The target is the bacterial 16S rRNA (guanine(966)-N(2))-methyltransferase RsmD.

Target sequence: MRVISGTLKGKRLESFSSPKIRPTSDRVKESLFNILGSALIEGAEVLDLFSGTGNLGIESLSRGAKLACFAENDRESLKTLRANLSSCGLTDKADIITLDVLKALQLLEKRGRSFDVIFLDPPYMKGLAGRTLEVLGESSIAGDALVVAEHAAKEEMQDCYGILNMMDRRPYGDTLISFYGRGK

Starting minibinder sequence: MEELLKRLKELSKELEPYKALKKRNPELFEEGGNEEIYERFEELSEQYLSVYFEIYFIERKERRAQ

In silico complex, binder last:
Amino acid sequence: MRVISGTLKGKRLESFSSPKIRPTSDRVKESLFNILGSALIEGAEVLDLFSGTGNLGIESLSRGAKLACFAENDRESLKTLRANLSSCGLTDKADIITLDVLKALQLLEKRGRSFDVIFLDPPYMKGLAGRTLEVLGESSIAGDALVVAEHAAKEEMQDCYGILNMMDRRPYGDTLISFYGRGK
Amino acid sequence: MEELLKRLKELSKELEPYKALKKRNPELFEEGGNEEIYERFEELSEQYLSVYFEIYFIERKERRAQ
């Protein structure tokens, strides 16, 4: 997989072989960022939950995001994430929280952090997507952020989680990307 | 903002016949169906959502300025 656009366009990102971690394909990533648009990304503070290799957070930084915070606690994922950030020259724009995502959200809220865009790509079919959205929707972290949730097509997701309302859902093969944000 | 709302309305209008057709003949919008119809529907849908998020950004920016 590679960085699609921005200052790092064409840069190859390292990954590792794991059936538990499925990186967003280059095609899906291109479509996603076309939909999000440059106005939402440029200057944005981005949160990458269950970040894995850092695919989406790094793409955001390449496209002009101000900073990205990565929440990941898997040892192999963290090794790959750090290698990718280093090879891309992005370590000064990245905060890494090496905690379970739900604990990372508690820490971020205690620190008064909020974000403009939040990516959520948990392991499939363990209820983590819904649980995380529930916590986000009741937190100060989400505020008026746009939340981009990747989940299995057959995983049941609610239309609302606290202040977060589903705006749209797009299929990409066996997965869906659901967009949540503050209601009007 | 006025131009974005107008474009959103125009895209919604262009999507209406595709949504009606999808309801009547969903097989046309599936892999192996009609490629021309599928691609146009996906293009319009992507444009609609892109405009929708541009409006969302402007509204968010206005809220934060208050």
């Amino acid at each position: 997989m590679r960085v699609i656009s921005g200052t790092l366009k064409g840069k190859r990102l390292e990954s590792f072989s794991s059936p538990k971690i499925r990186p967003t394909s280059d095609r899906v990533k291109e479509s996603l960022f076309n939909i999000l648009g440059s106005a939402l990304i440029e200057g944005a503070e981005v949160l990458d939950l269950f970040s894995g290799t850092g695919n989406l957070g790094i793409e955001s930084l390449s496209r002009g995001a101000k900073l990205a915070c990565f929440a990941e606690n898997d040892r192999e994922s963290l090794k790959t994430l750090r290698a990718n950030l280093s090879s891309c020259g992005l370590t000064d724009k990245a905060d890494i929280i090496t905690l379970d995502v739900l604990k990372a959200l508690q820490l971020l809220e205690k620190r008064g952090r909020s974000f403009d865009v939040i990516f959520l790509d948990p392991p499939y079919m363990k209820g983590l997507a819904g649980r995380t959205l529930e916590v986000l929707g009741e937190s100060s972290i989400a505020g008026d952020a746009l939340v981009v949730a990747e989940h299995a097509a057959k995983e049941e997701m609610q239309d609302c989680y606290g202040i977060l309302n589903m705006m749209d859902r797009r299929p990409y093969g066996d997965t869906l990307i659901s967009f949540y944000g503050r209601g009007k | 903002m006025e131009e974005l709302l107008k474009r959103l309305k125009e895209l919604s209008k262009e999507l209406e016949p595709y949504k009606a057709l999808k309801k009547r003949n969903p097989e046309l919008f599936e892999e192996g169906g009609n490629e021309e119809i599928y691609e146009r529907f996906e293009e319009l849908s992507e444009q609609y959502l892109s405009v929708y998020f541009e409006i969302y950004f402007i509204e968010r920016k206005e809220r934060r300025a208050q």

All structures and binding effects described here are computed rather than measured.

## Mutant 1: Y56L

Y56L, in helix 2 of the binder, is predicted to weaken binding relative to the starting design, which remains the reference. Y56 rests against target M167 and hydrogen-bonds to the target backbone at D144, A145 and R182. Leucine preserves the M167 contact but has no hydroxyl, so the missing hydrogen bonds probably account for the loss.

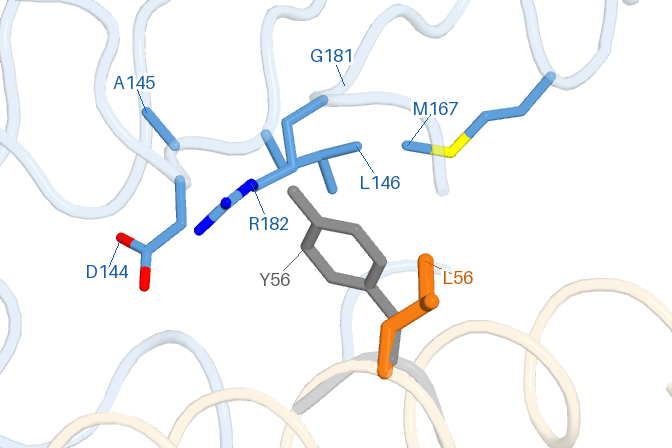
Y56L, with the old side chain gray, the new one orange, and target residues including D144, A145, M167 and R182 blue. Dashes in these pictures mark polar contacts in a single prediction; only those that persist from model to model count as bonds in the text.

## Mutant 2: E46L and F57Y

Together, the helix 2 substitutions E46L and F57Y score below the reference and are dropped. E46 hydrogen-bonds to target S31 and touches I35, whereas leucine lies against target R170. F57 contacts target A39 and L40, but tyrosine retains only A39. The binder also shifts: Y52 gains a hydrogen bond to the target backbone at R182, Y56 loses its bond to A145, and F53 parts from target M167. Neither substitution can be blamed individually.

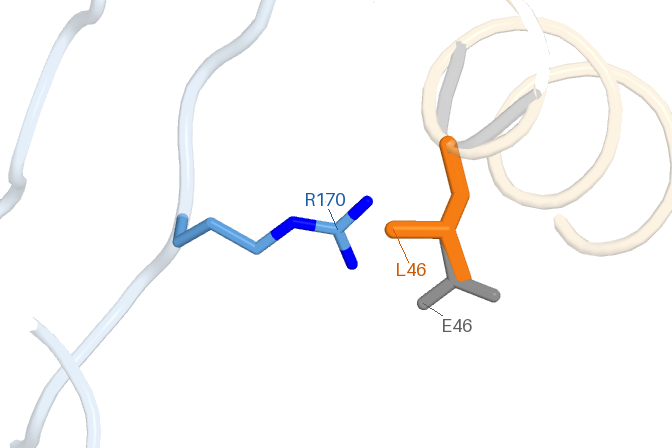
E46L beside target R170, with the old binder superimposed on the new pose.

## Mutant 3: R60M

R60M, further along helix 2, brings a predicted gain and becomes the reference. Arginine lies against target D116 and D144 and hydrogen-bonds to their backbones. Methionine gives up those bonds and settles against target D144 and R182, where an uncharged, flexible chain may fit more comfortably. The benefit could also arise elsewhere: binder E46 gains a hydrogen bond to target N34, while S50 and E54 reach target I35 and A39, respectively. Binder Y56, however, loses its bond to the backbone of target D144.

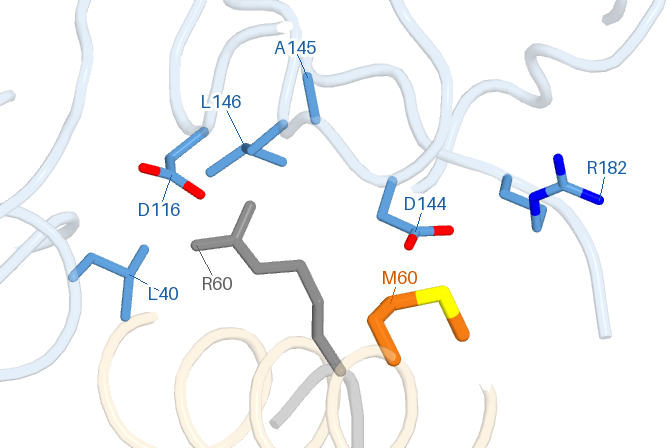
R60M among target L40, D116, D144 and R182.

## Mutant 4: R64K

R64K, near the end of helix 2, leaves predicted binding essentially unchanged and is not adopted. Arginine forms a salt bridge with target D144; lysine still touches D144 but pairs with target D116. Either cation seems to suit this acidic patch, and the accompanying loss of the bond from binder E46 to target N34 has no evident net cost.

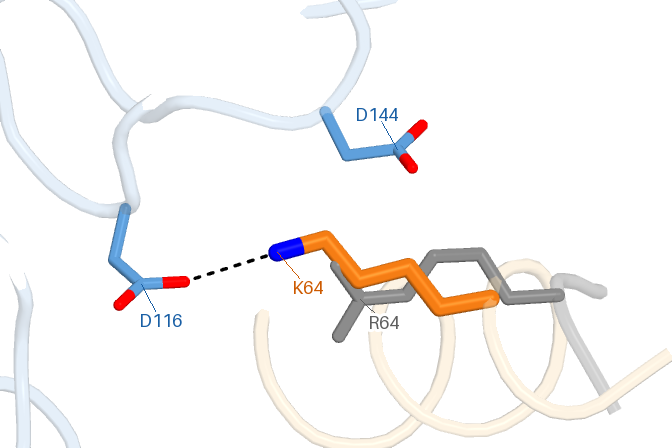
R64K with target D116 and D144.

## Mutant 5: Y38S

Y38S scores level with the reference, which keeps its tyrosine. Neither side chain at this helix 2 position makes a lasting contact with the target, which probably explains why removing the ring matters so little.

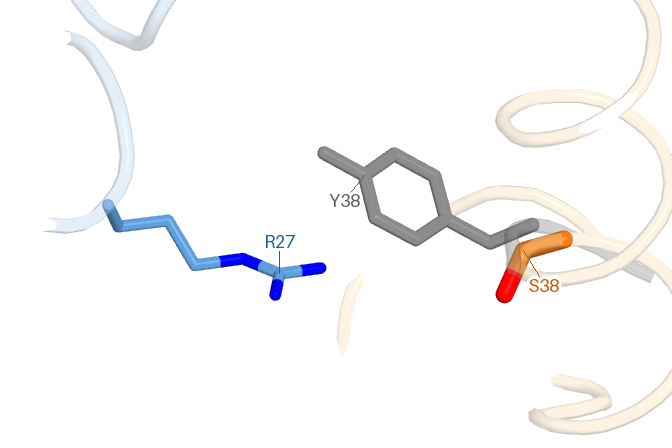
Y38S in the vicinity of target R27.

## Mutant 6: F57H and M60Q

Combining F57H with M60Q produces a large predicted loss, and the reference stands. In that design, F57 lies against target L40, D116, V117 and L146, and M60 against target D144 and R182. The mutant cannot be placed reliably on the target, so its contacts are unknown. Making neighboring helical turns more polar may remove too much nonpolar packing, but this pair alone cannot show which substitution matters.

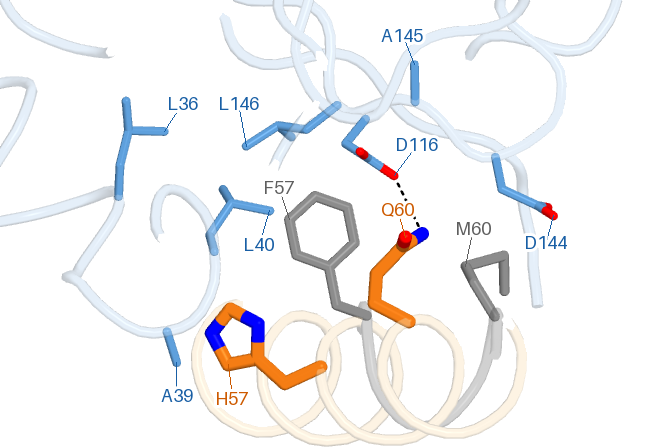
F57H and M60Q, with target residues including L40, D116, D144 and L146.

## Mutant 7: F53W

F53W is expected to reduce affinity and is set aside. From the middle of helix 2, F53 occupies a hydrophobic patch formed by target I35, L40, L146, M167 and F179. Tryptophan keeps most of these partners but loses I35, and binder Y56 loses its hydrogen bond to the backbone of target A145. The larger ring apparently fits less well and disturbs its neighbor.

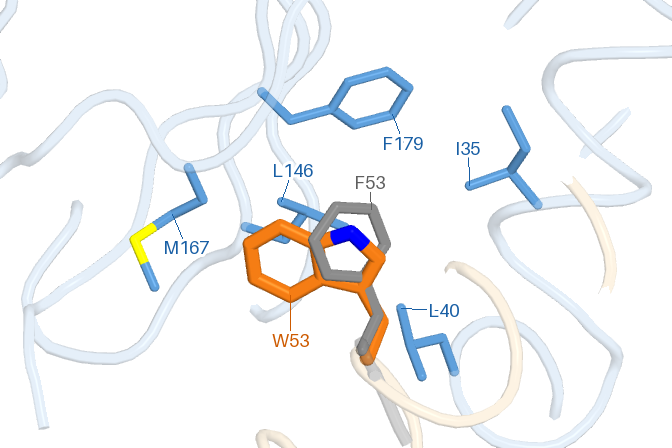
F53W among target I35, L40, L146, M167 and F179.

## Mutant 8: E42Q and F53N

The pair E42Q and F53N is strongly disfavored by the calculation and is discarded. No dependable binding geometry emerges, leaving only the old contacts to interpret. Glutamine removes the charge with which E42, in helix 2, pairs with target R170, while asparagine offers a small polar amide to the hydrophobic patch around binder F53. Both changes plausibly hurt, in unknown proportion.

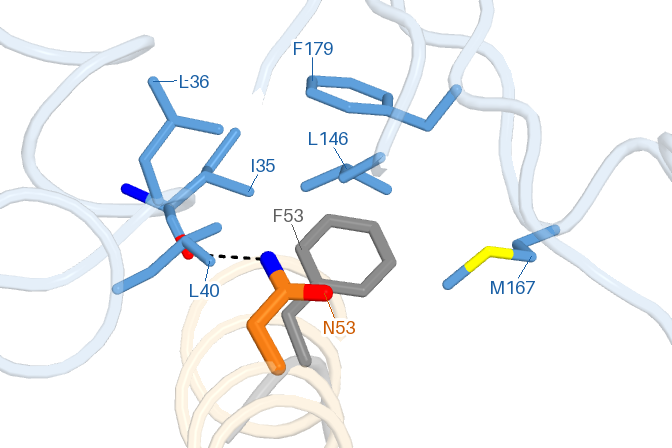
F53N, with target residues including I35, L40, L146, M167 and F179.

## Mutant 9: E42A and E46Q

E42A with E46Q is predicted to weaken binding, so both glutamates stay. Alanine only grazes target R170, where E42 forms a salt bridge. Glutamine remains against target I35 but lacks the hydrogen bonds of E46 to target S31 and N34, and binder F53 loses touch with target L40. The polar links at this end of the interface appear useful, although their contributions are not separated.

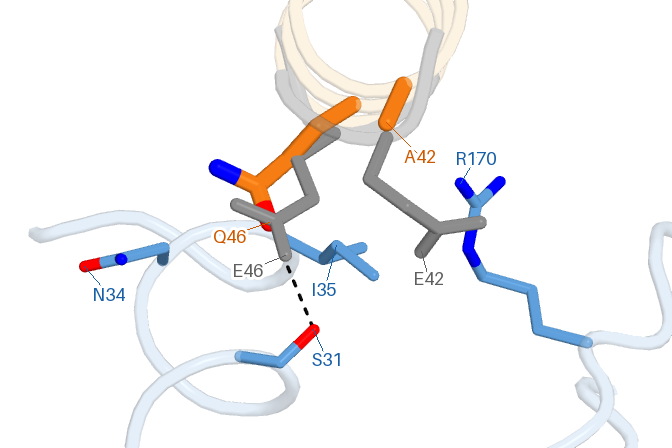
E42A and E46Q with target S31, N34, I35 and R170.

## Mutant 10: E46D and E54S

E46D and E54S together score below the reference and are not retained. Aspartate keeps the hydrogen bond to target S31 and the contact with I35, but loses N34. It also forms a salt bridge with target R170 as binder E42 loses its own, so the new pairing looks like a mere exchange. Serine gives up the contact of E54 with target A39, and binder F53 separates from target L40. Either shortened side chain could be responsible.

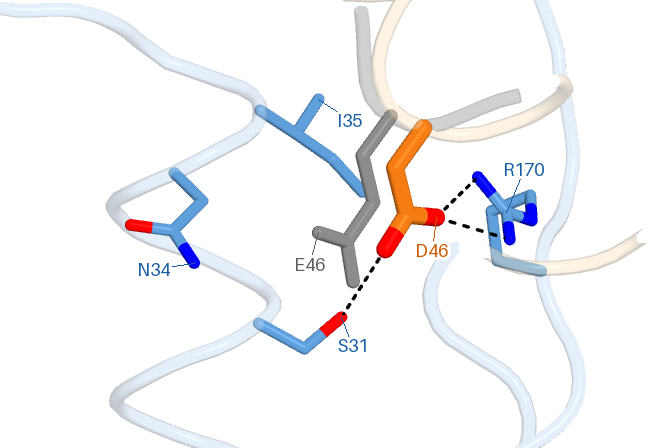
E46D with target S31, N34, I35 and R170.

## Mutant 11: F57H

F57H on its own is expected to enhance affinity, and this mutant becomes the reference. Histidine stays against target L40 and D116 but lets go of V117 and L146. Binder Y56 gains contact with target A145, while F53 loses target L40. These contacts do not clearly explain the gain, though a smaller, polar ring may better suit a site bordered by an aspartate. Mutant 6 differs from this one only by M60Q, which implicates glutamine in that large loss, at least alongside H57.

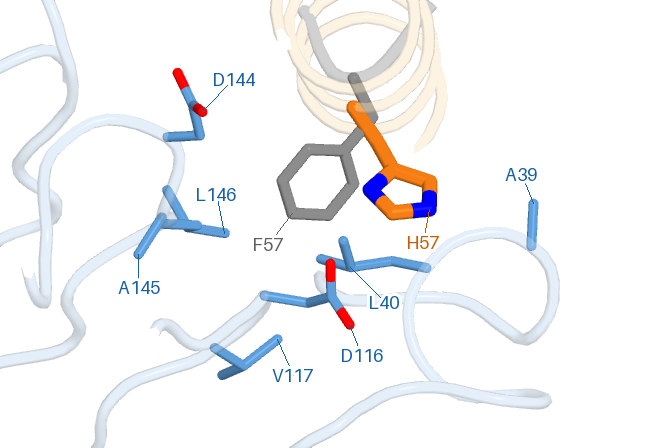
F57H among target A39, L40, D116, V117 and L146.

## Mutant 12: S45M and Y52K

S45M and Y52K, both in helix 2, are jointly favored by the calculation and enter the reference. Serine scarcely reaches target R170, whereas methionine lies against it. Lysine preserves the contact of Y52 with target M167 and adds a hydrogen bond to its backbone and a salt bridge with target D168. Binder Y56 also gains packing against target R182. Both long side chains appear to complement this target strand, and neither can take sole credit.

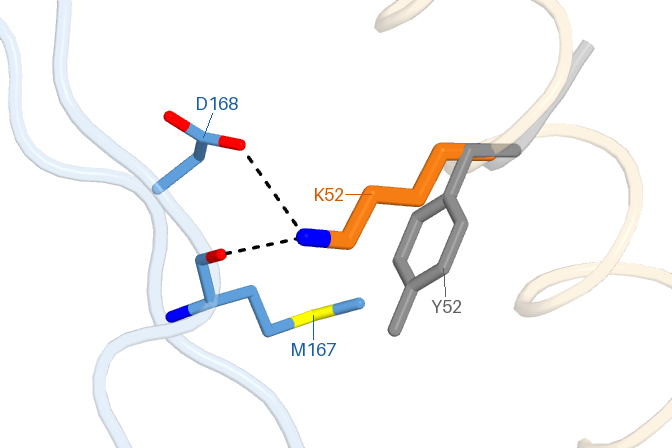
Y52K beside target M167 and D168.

## Mutant 13: N25R and E62Q

N25R and E62Q yield no appreciable predicted change and are not carried forward. Position 25 lies in a binder loop and position 62 in helix 2. Neither engages the target steadily before or after substitution, so the altered charges presumably have little to act on.

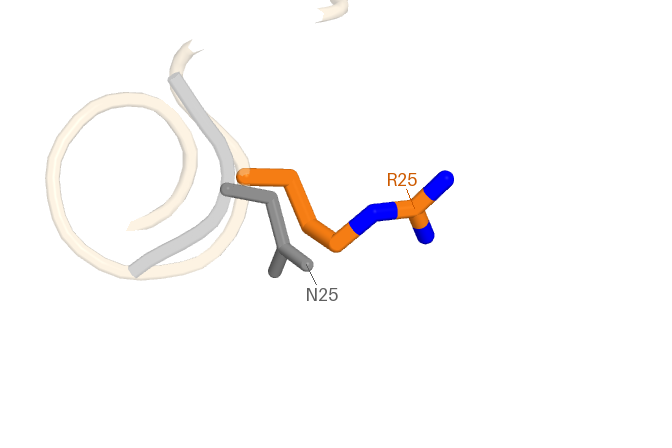
N25R, with no target residue near enough to be shown.

## Mutant 14: R63F

With R63F, late in helix 2, the result is a predicted loss, and arginine stays. R63 forms a salt bridge with target D144 and leans on target R182 despite their like charges. Phenylalanine removes that possible repulsion but only brushes D144, and binder Y56 loses its packing against R182. The salt bridge and packing seem to outweigh the cost of neighboring positive charges.

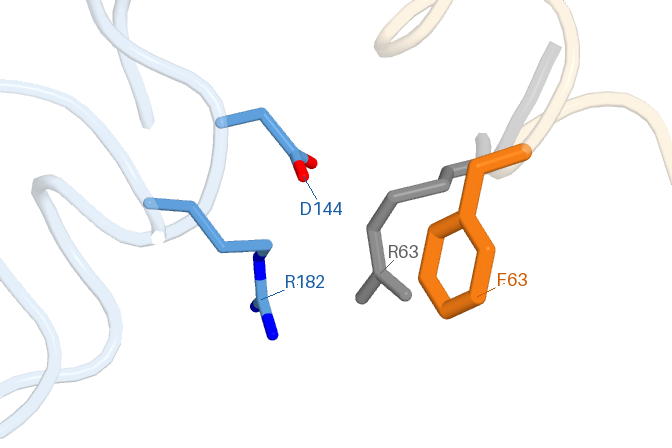
R63F with target D144 and R182.

## Mutant 15: H57K

H57K scores about the same as the reference, and histidine is kept. In the current reference, H57 hydrogen-bonds to the backbone of target A39 and touches L40. Lysine reproduces both interactions, suggesting that a hydrogen-bond donor with some packing surface serves here even without a ring.

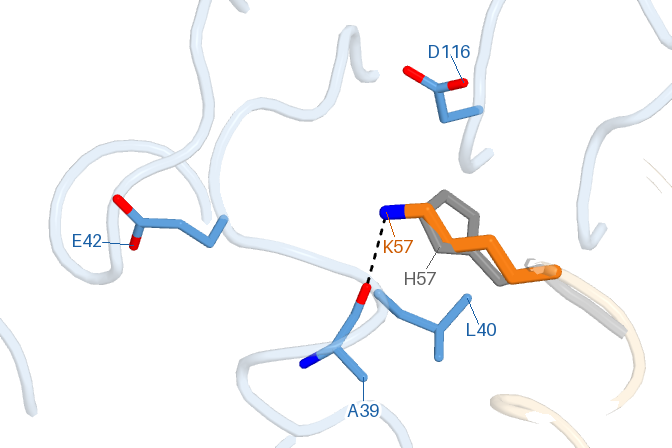
H57K with target A39, L40, E42 and D116.

## Mutant 16: N25R

N25R alone is neutral in the calculation, leaving the reference as it is. Neither asparagine nor arginine holds a target contact from this loop. The result also suggests that mutant 13 conceals no opposing effects of its substitutions.

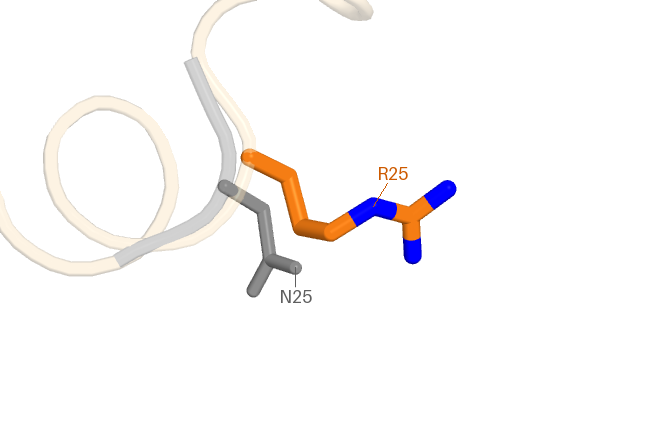
N25R in the binder loop, with no target residue in range.

## Mutant 17: L5K

L5K, in helix 1, is predicted neither to strengthen nor to weaken binding and is not adopted. The change from nonpolar to charged is substantial, but neither residue has a persistent partner on the target, which probably explains the indifference.

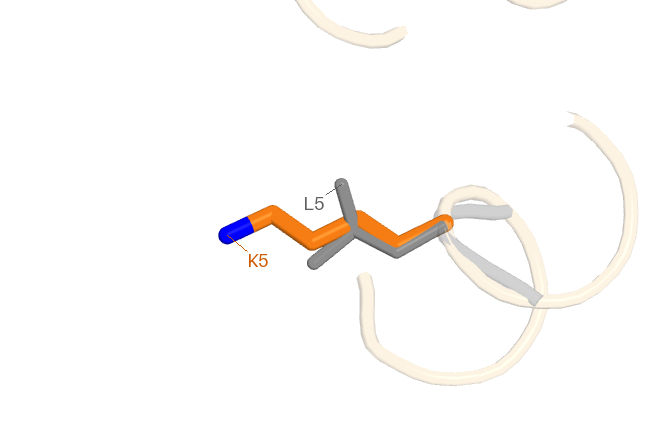
L5K, with no target residue close enough to appear.

## Mutant 18: F41W and E42D

F41W with E42D, adjacent in helix 2, leaves expected affinity about the same, and the reference is retained. F41 hardly meets target R170, whereas tryptophan rests against both R170 and P171. Aspartate maintains the salt bridge of E42 to target R170. The added contact brings no net benefit in this pair, although offsetting effects cannot be excluded.

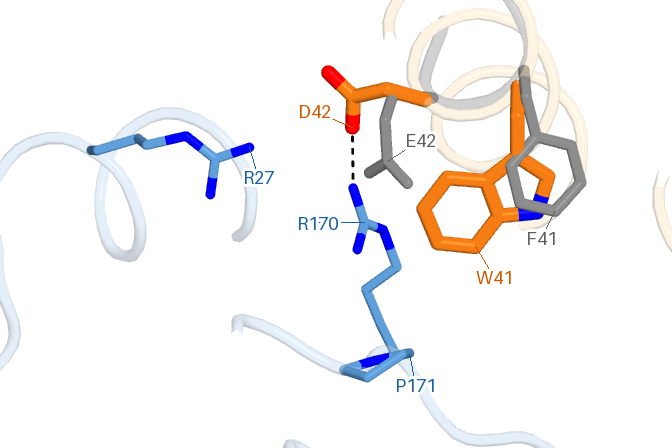
F41W and E42D with target R27, R170 and P171.

## What the predictions favor

The best design overall is mutant 12, which carries S45M, Y52K, F57H and R60M. It scores far above the starting design, and its interface is predicted with confidence.

Final sequence: MEELLKRLKELSKELEPYKALKKRNPELFEEGGNEEIYERFEELMEQYLSVKFEIYHIEMKERRAQ

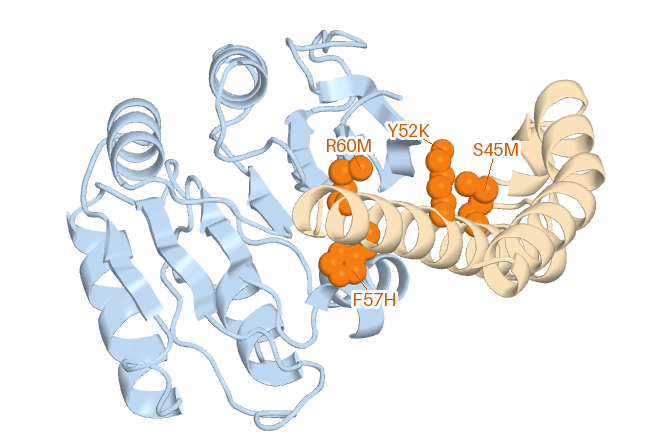
The final complex, with the target pale blue, the binder pale orange and side chains that differ from the start as orange spheres.

The predictions favor a binder that presents helix 2 with a hydrophobic center and polar flanks. At the center, phenylalanine at 53 fits the target patch of I35, L40, L146, M167 and F179, supported by binder L49, which is never varied. Tyrosine at 56 combines packing with hydrogen bonds to the target backbone at A145 and R182.

On one flank, the calculation favors an acid at 42 for target R170 and glutamate at 46 for target S31 and N34. Methionine at 45 and lysine at 52 are favored as a pair, the former against target R170 and the latter at target M167 and D168. On the other flank, the preferences are histidine or lysine at 57 beside target A39 and L40, methionine at 60 against target D144 and R182, and cations at 63 and 64 for the target's acidic D116 and D144 region.

Substitutions to avoid on predicted grounds are tryptophan at 53, leucine at 56, phenylalanine at 63 and, alongside H57, glutamine at 60. Combinations that make 53 polar, neutralize 42 or replace E46 are also disfavored, though the individual effects remain unresolved. The changes tried at binder positions 5, 25, 38 and 62, which lack steady target contacts, offer no predicted gain.